The target was a PepSY domain-containing protein from Sphingomonas. Its site spanned a set of strands and a neighbouring loop, faced by helices 2 and 3 of an 81-residue minibinder.

Target sequence: MNFDRAGWAAERGNYDGESRRGGMVAQLDDAGITVGAARETVRSLLGEPDSTGPAADIYFLGRSATGPSFETYRIDYDSAGKVRAARVQRS

Starting binder: RRITSAEFRREMRESRPDIERELRESGGRSRSEDDEAALLRAIGRFAVRLRRELRARGIEFDSRDYRDELISIFREAAAAQ

Predicted structure:
């Protein structure tokens, strides 16, 4: 149940394959990354995103546990700055 | 021993064709947030190979030390096509 915020932060910029972030994604909903959460709350919990846009923050997750693809976690915000969707993307 | 900044910059210059290939294979060329996600995944595929190649030469590479540079280089390469 406890989200390891420090362990997540330590993986920022770890692009070379072995990252703990992918295994932590299942904990994010319970940790507060849910529809309606403020962007500031997301940033406080997950730290600086690897990439960001006007209405999205993107966190690199590392290599998929089940295959060769790589994963990112994308959080979309509505016009009020609240989480509208959060999902893993792979390729 | 760890890669030096000068060595990293040389590796990035020499790897430009590989960087361009990874960007093409990620399928993104627009400037949307989906393209930024694809760019990060391309960086991941490149960084895994770079680490493996450098390790074979006795050189340690930690992408965390070059996080912002990797993003900047890949963004510039994507914009230049």
């Amino acid at each position: 149940m406890n989200f390891d915020r420090a362990g997540w932060a330590a993986e920022r910029g770890n692009y070379d394959g072995e990252s703990r972030r992918g295994g932590m994604v299942a904990q994010l909903d319970d940790a507060g990354i849910t529809v309606g959460a403020a962007r500031e709350t997301v940033r406080s919990l997950l730290g600086e995103p690897d990439s960001t846009g006007p209405a999205a923050d993107i966190y690199f997750l590392g290599r998929s546990a089940t295959g060769p693809s790589f994963e990112t976690y994308r959080i979309d915000y509505d016009s009020a700055g609240k989480v509208r969707a959060a999902r893993v993307q792979r390729s | 021993r760890r890669i030096t900044s000068a060595e990293f910059r040389r590796e990035m210059r020499e790897s430009r064709p590989d960087i361009e290939r990874e960007l093409r294979e990620s399928g993104g060329r627009s400037r949307s947030e989906d393209d930024e996600a694809a760019l990060l995944r391309a960086i991941g595929r490149f960084a895994v190979r770079l680490r493996r190649e450098l390790r074979a030469r006795g050189i340690e590479f930690d992408s965390r030390d070059y996080r912002d540079e990797l993003i900047s280089i890949f963004r510039e390469a994507a914009a230049a096509q």

All structures and binding outcomes here were computed, and none was measured in the lab. Each candidate was made from and compared with the template, the best design up to that point. Substituted residues belong to the binder, and the residues they contact belong to the target.

## Candidate 1: L40→I and R75→Y

L40 in helix 2 rested on the target's Y15, D50, I58 and T72, while R75 in helix 3 hydrogen-bonded to S51. The pair of substitutions was predicted to impair binding. Y75 kept the hydrogen bond, but I40 lay against D50, S51 and F60. Isoleucine branches nearer the backbone and may have fitted less well, though neither change was tested alone.

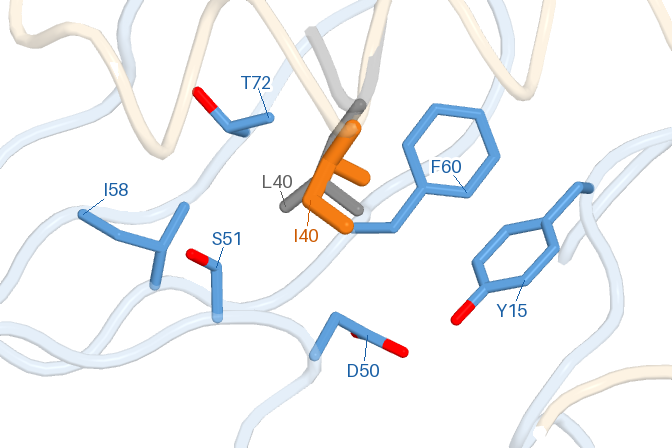
L40→I near target Y15, D50, I58 and T72, with the old side chain gray, the new one orange and target residues blue. Throughout, dashed lines are the polar contacts of just the one model drawn; some don't hold up in repeat predictions, and the text doesn't count them.

## Candidate 2: E36→Q

E36 in helix 2 packed against the target's S51 and hydrogen-bonded to it. With the substitution, the computed verdict was essentially no change, and the template stayed. Q36 only grazed S51 and I58, suggesting that the glutamate's charge and hydrogen bond contributed little.

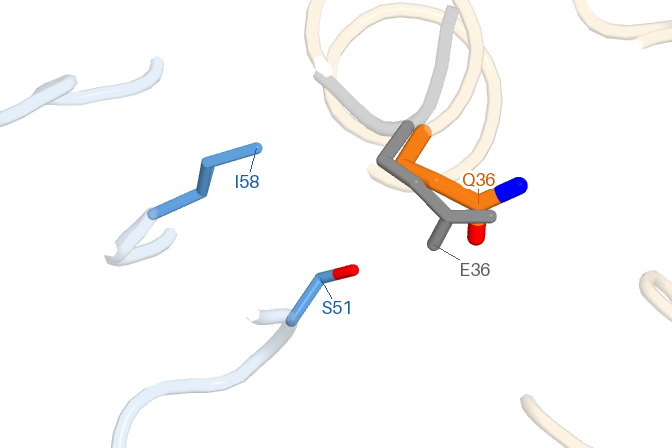
E36→Q beside target S51 and I58.

## Candidate 3: V48→I and R75→Q

V48 in helix 2 touched the target's D16 and F70, and R75 bonded to S51. In this variant, modelled recognition of the target was poorer. I48 kept the same partners, while Q75 made no stable contact. Either extra bulk at 48 or the missing hydrogen bond could have been responsible.

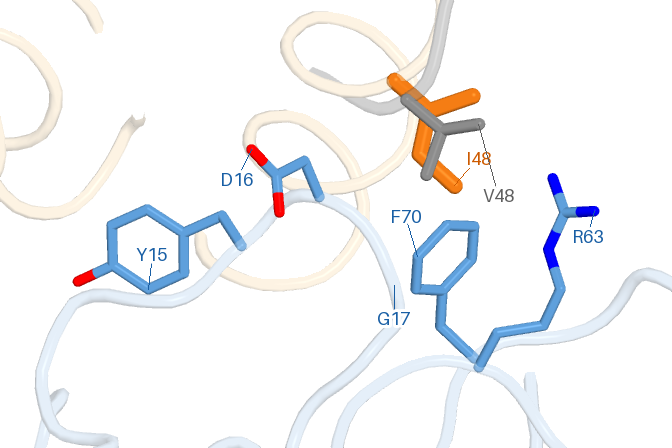
V48→I near target D16 and F70.

## Candidate 4: R41→F and V48→A

R41 in helix 2 stretched across the target's F70, E71, T72, Q89, R90 and S91, hydrogen-bonding to T72 and S91. V48 met D16 and F70. Versus the template, this candidate was predicted to bind about equally well, and was not retained. F41 preserved most of the packing without the hydrogen bonds, and A48 made only faint contact. A large ring may partly replace arginine here, although the two substitutions could have offset each other.

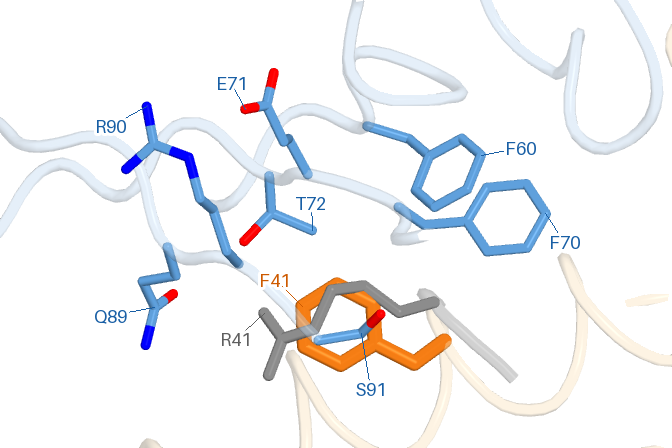
R41→F against target F70, E71, T72, R90 and S91.

## Candidate 5: E36→H and R51→H

E36 bonded to the target's S51, and the binder's R51, in helix 2, formed a salt bridge with D16. Together the substitutions weakened predicted binding. H36 moved onto I58, and H51 held D16 through a hydrogen bond. Histidine is mostly uncharged, so losing the salt bridge was a plausible cost, though not an isolated one.

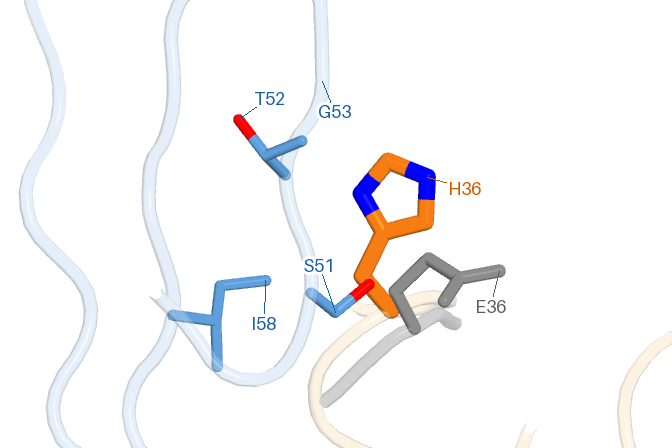
E36→H near target S51 and I58.

## Candidate 6: E33→D and S63→D

E33 in helix 2 touched the target's A56. S63 in helix 3 packed on Y15 and hydrogen-bonded to the backbone of G13 and Y15. With both aspartates introduced, the computed verdict was impairment. D33 gained a salt bridge with R74 but lay near the like-charged D76. D63 bonded to the backbone of Y15 and D16, leaving G13. Added negative charge near target acids may have outweighed the new bridge.

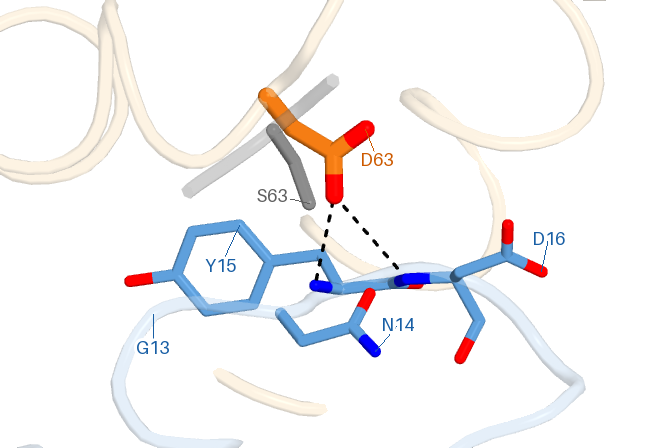
S63→D beside target G13, Y15 and D16.

## Candidate 7: A37→L

A37 in helix 2 sat against the target's I58 and T72. In the leucine variant, predicted recognition was far poorer. No reliable bound arrangement emerged, so new contacts could not be read. The helix probably lay too close to the strands to admit a larger side chain.

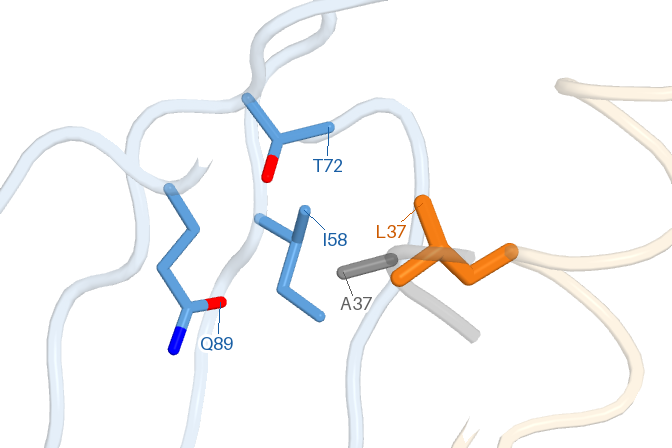
A37→L near target I58, T72 and Q89.

## Candidate 8: E36→Q and V48→A

E36 bonded to the target's S51, and V48 touched D16 and F70. Versus the template, this candidate was the stronger predicted binder, and both substitutions were carried forward. Q36 brushed S51 and I58, while A48 still reached D16 and F70. Since E36→Q alone was neutral, the gain probably came from A48, at least alongside Q36. A smaller side chain may have let the helix settle more comfortably.

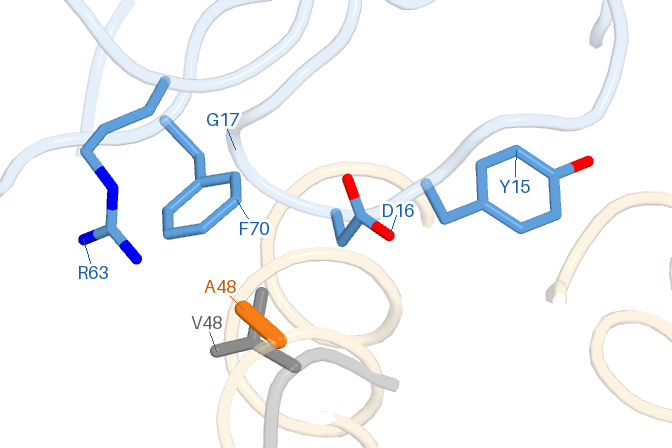
V48→A near target D16 and F70.

## Candidate 9: R67→A

R67 in helix 3 lay along the target's R12, G13 and Y15, despite sharing a positive charge with R12. The substitution was predicted to impair binding. A67 scarcely reached G13 and Y15, so the long side chain's packing apparently mattered more than any repulsion.

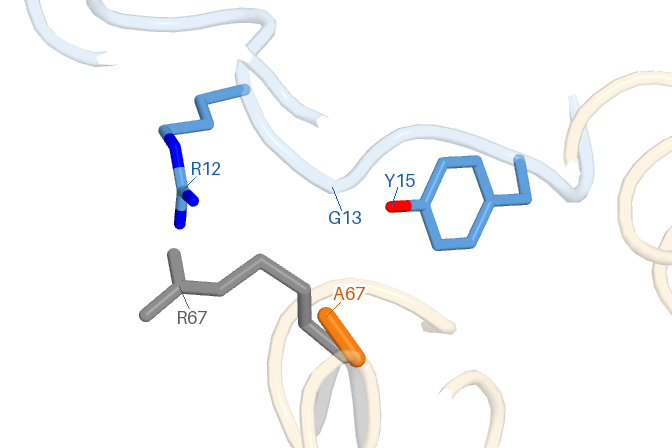
R67→A beside target R12, G13 and Y15.

## Candidate 10: R45→V and S63→T

R45 in helix 2 packed on the target's F70 and hydrogen-bonded to the S91 backbone, while S63 held the backbone of G13 and Y15. For this pair, the computed verdict was severe impairment. V45 touched only F70. T63 kept serine's bonds and also pressed on D16. The lost S91 bond, crowding by threonine's methyl group, or valine's low helix propensity could each have contributed.

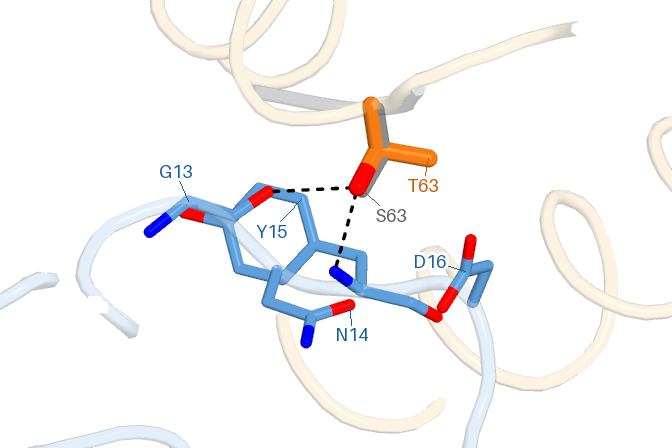
S63→T beside target G13, Y15 and D16.

## Candidate 11: S63→L and R67→K

S63 bonded to the target's G13 and Y15, and R67 covered R12, G13 and Y15. Modelled recognition was much poorer in this variant. Both new side chains packed only on Y15, and K67 remained near the like-charged R12. Leucine has no hydroxyl to bond with the loop, and lysine covered less of it, so both may have loosened helix 3.

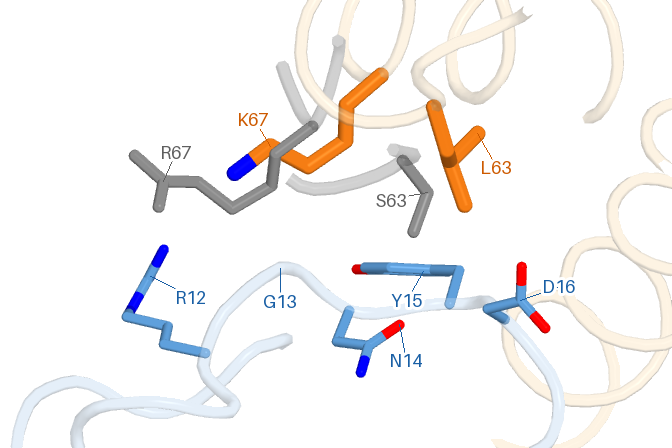
S63→L and R67→K along target R12, G13, N14, Y15 and D16.

## Candidate 12: R67→N and I71→V

R67 lay across the target's R12, G13 and Y15, and I71, also in helix 3, touched Y15. Versus the template, this candidate was expected to be a far weaker binder. N67 gained a hydrogen bond to Y15 and still met G13 but left R12, while V71 hardly reached Y15. The new bond apparently could not compensate for two shortened side chains.

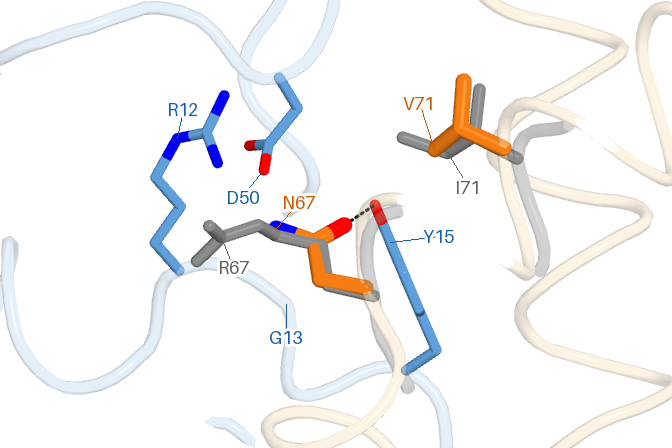
R67→N and I71→V near target R12, G13 and Y15.

## Candidate 13: R45→H and R64→Y

R45 contacted the target's F70 and S91. R64 in helix 3 formed a salt bridge with E11, hydrogen-bonded to the backbone of A10 and G13, and packed on G13 and N14. The substitutions sharply reduced predicted binding. H45 kept arginine's contacts and added packing on S69 and S91, whereas Y64 merely rested on G13. That contrast pointed to position 64 without proving it responsible.

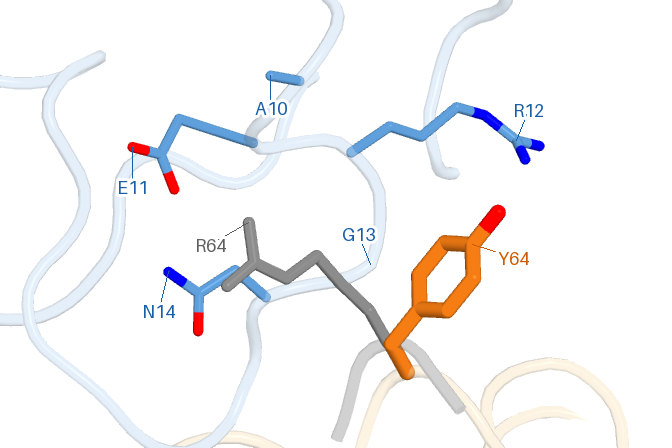
R64→Y near target A10, E11, G13 and N14.

## Candidate 14: I43→L

I43 in helix 2 packed on the target's Y15. With leucine there, the computed verdict was improvement, and L43 entered the template. Its partner was still Y15, so the contacts did not explain the gain. Leucine's greater helix propensity or a better fit to the ring may have helped.

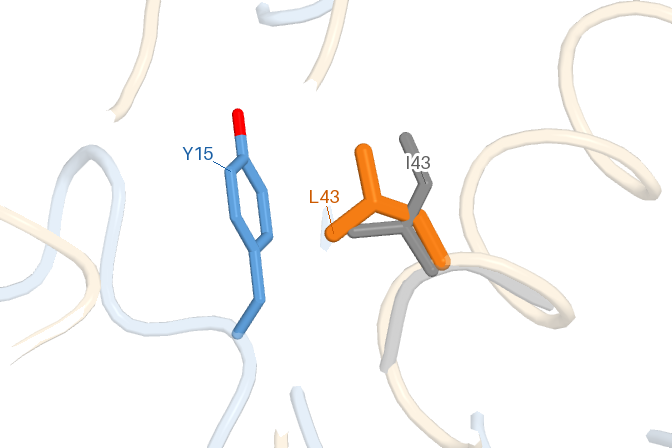
I43→L against target Y15.

## Candidate 15: R45→Q and S63→H

R45 bonded to the backbone of the target's S91, and S63 to that of G13 and Y15. In this variant, predicted recognition was far poorer, and no dependable complex was obtained. Histidine may have been too bulky beside the loop, but the effect of Q45 could not be separated.

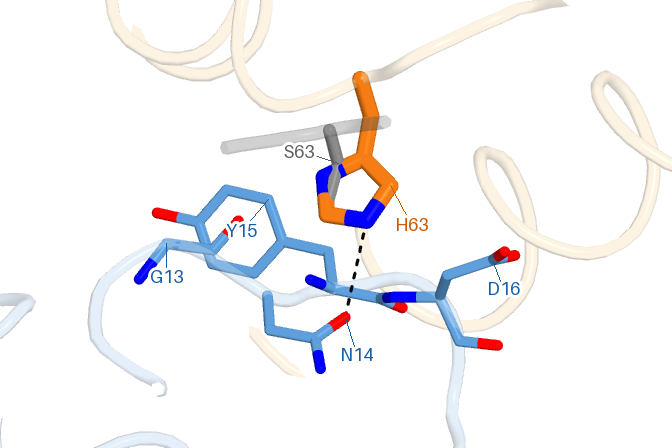
S63→H beside target G13, Y15 and D16.

## Candidate 16: R41→T

R41 spanned the target's F70 to T72 and Q89 to S91, with hydrogen bonds to T72 and S91. Versus the template, the threonine variant was a much weaker predicted binder. T41 touched only S91. Since phenylalanine had been tolerated alongside A48, lost surface coverage probably mattered more than lost charge.

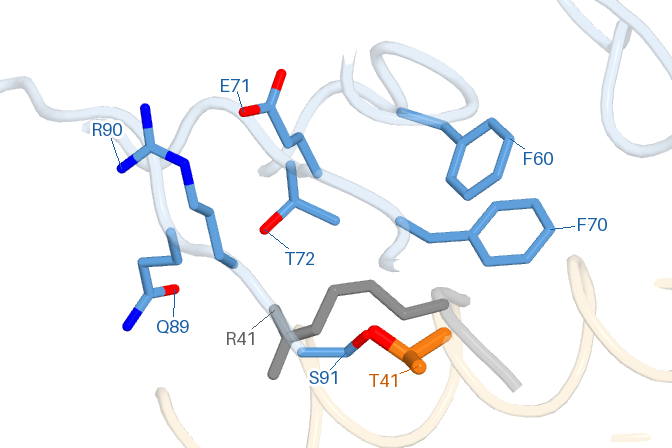
R41→T near target F70, T72, Q89 and S91.

## Candidate 17: E33→A and R51→K

E33 touched the target's A56, and the binder's R51 formed a salt bridge with D16. The pair was predicted to improve binding, and both substitutions were kept. A33 packed on R74, while K51 preserved the bridge. Removing an acid and favoring the helix with alanine may have helped, but neither substitution was tested alone.

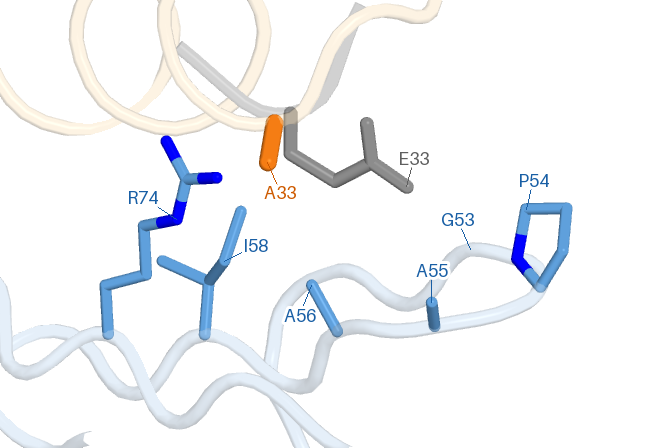
E33→A near target A56 and R74.

## The final design and the target's preferences

Candidate 17 was the best overall, carrying E33→A, E36→Q, I43→L, V48→A and R51→K. Its modelled interface was confident, and its predicted binding was far better than the starting design's.

Final binder: RRITSAEFRREMRESRPDIERELRESGGRSRSADDQAALLRALGRFAARLKRELRARGIEFDSRDYRDELISIFREAAAAQ

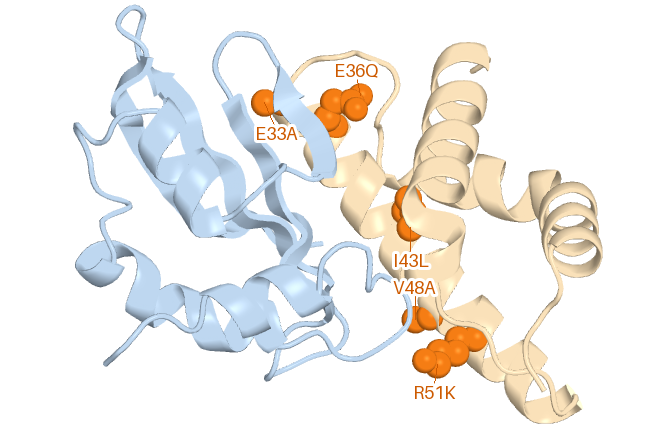
The final complex, with the target pale blue, the binder pale orange and side chains differing from the start as orange spheres.

Along helix 2, the predictions favored a large side chain at binder position 41 to cover the target's strands, small alanines at 37 and 48, and leucine at 43 against Y15. The best design also kept L40 on I58 and T72, R45 by F70 and S91, and a positive residue at 51 for D16. The binder's D34, never varied, paired with the target's R74. Positions 33 and 36 did not need an acid.

Along helix 3, the predictions favored leaving S63, R64, R67 and I71 in place against the target's A10 to Y15 stretch, with R75 bonding to S51. Every candidate that replaced S63 fared worse, though each carried a second substitution. The clearest things to avoid were bulk at 37 and short side chains at 41 or 67.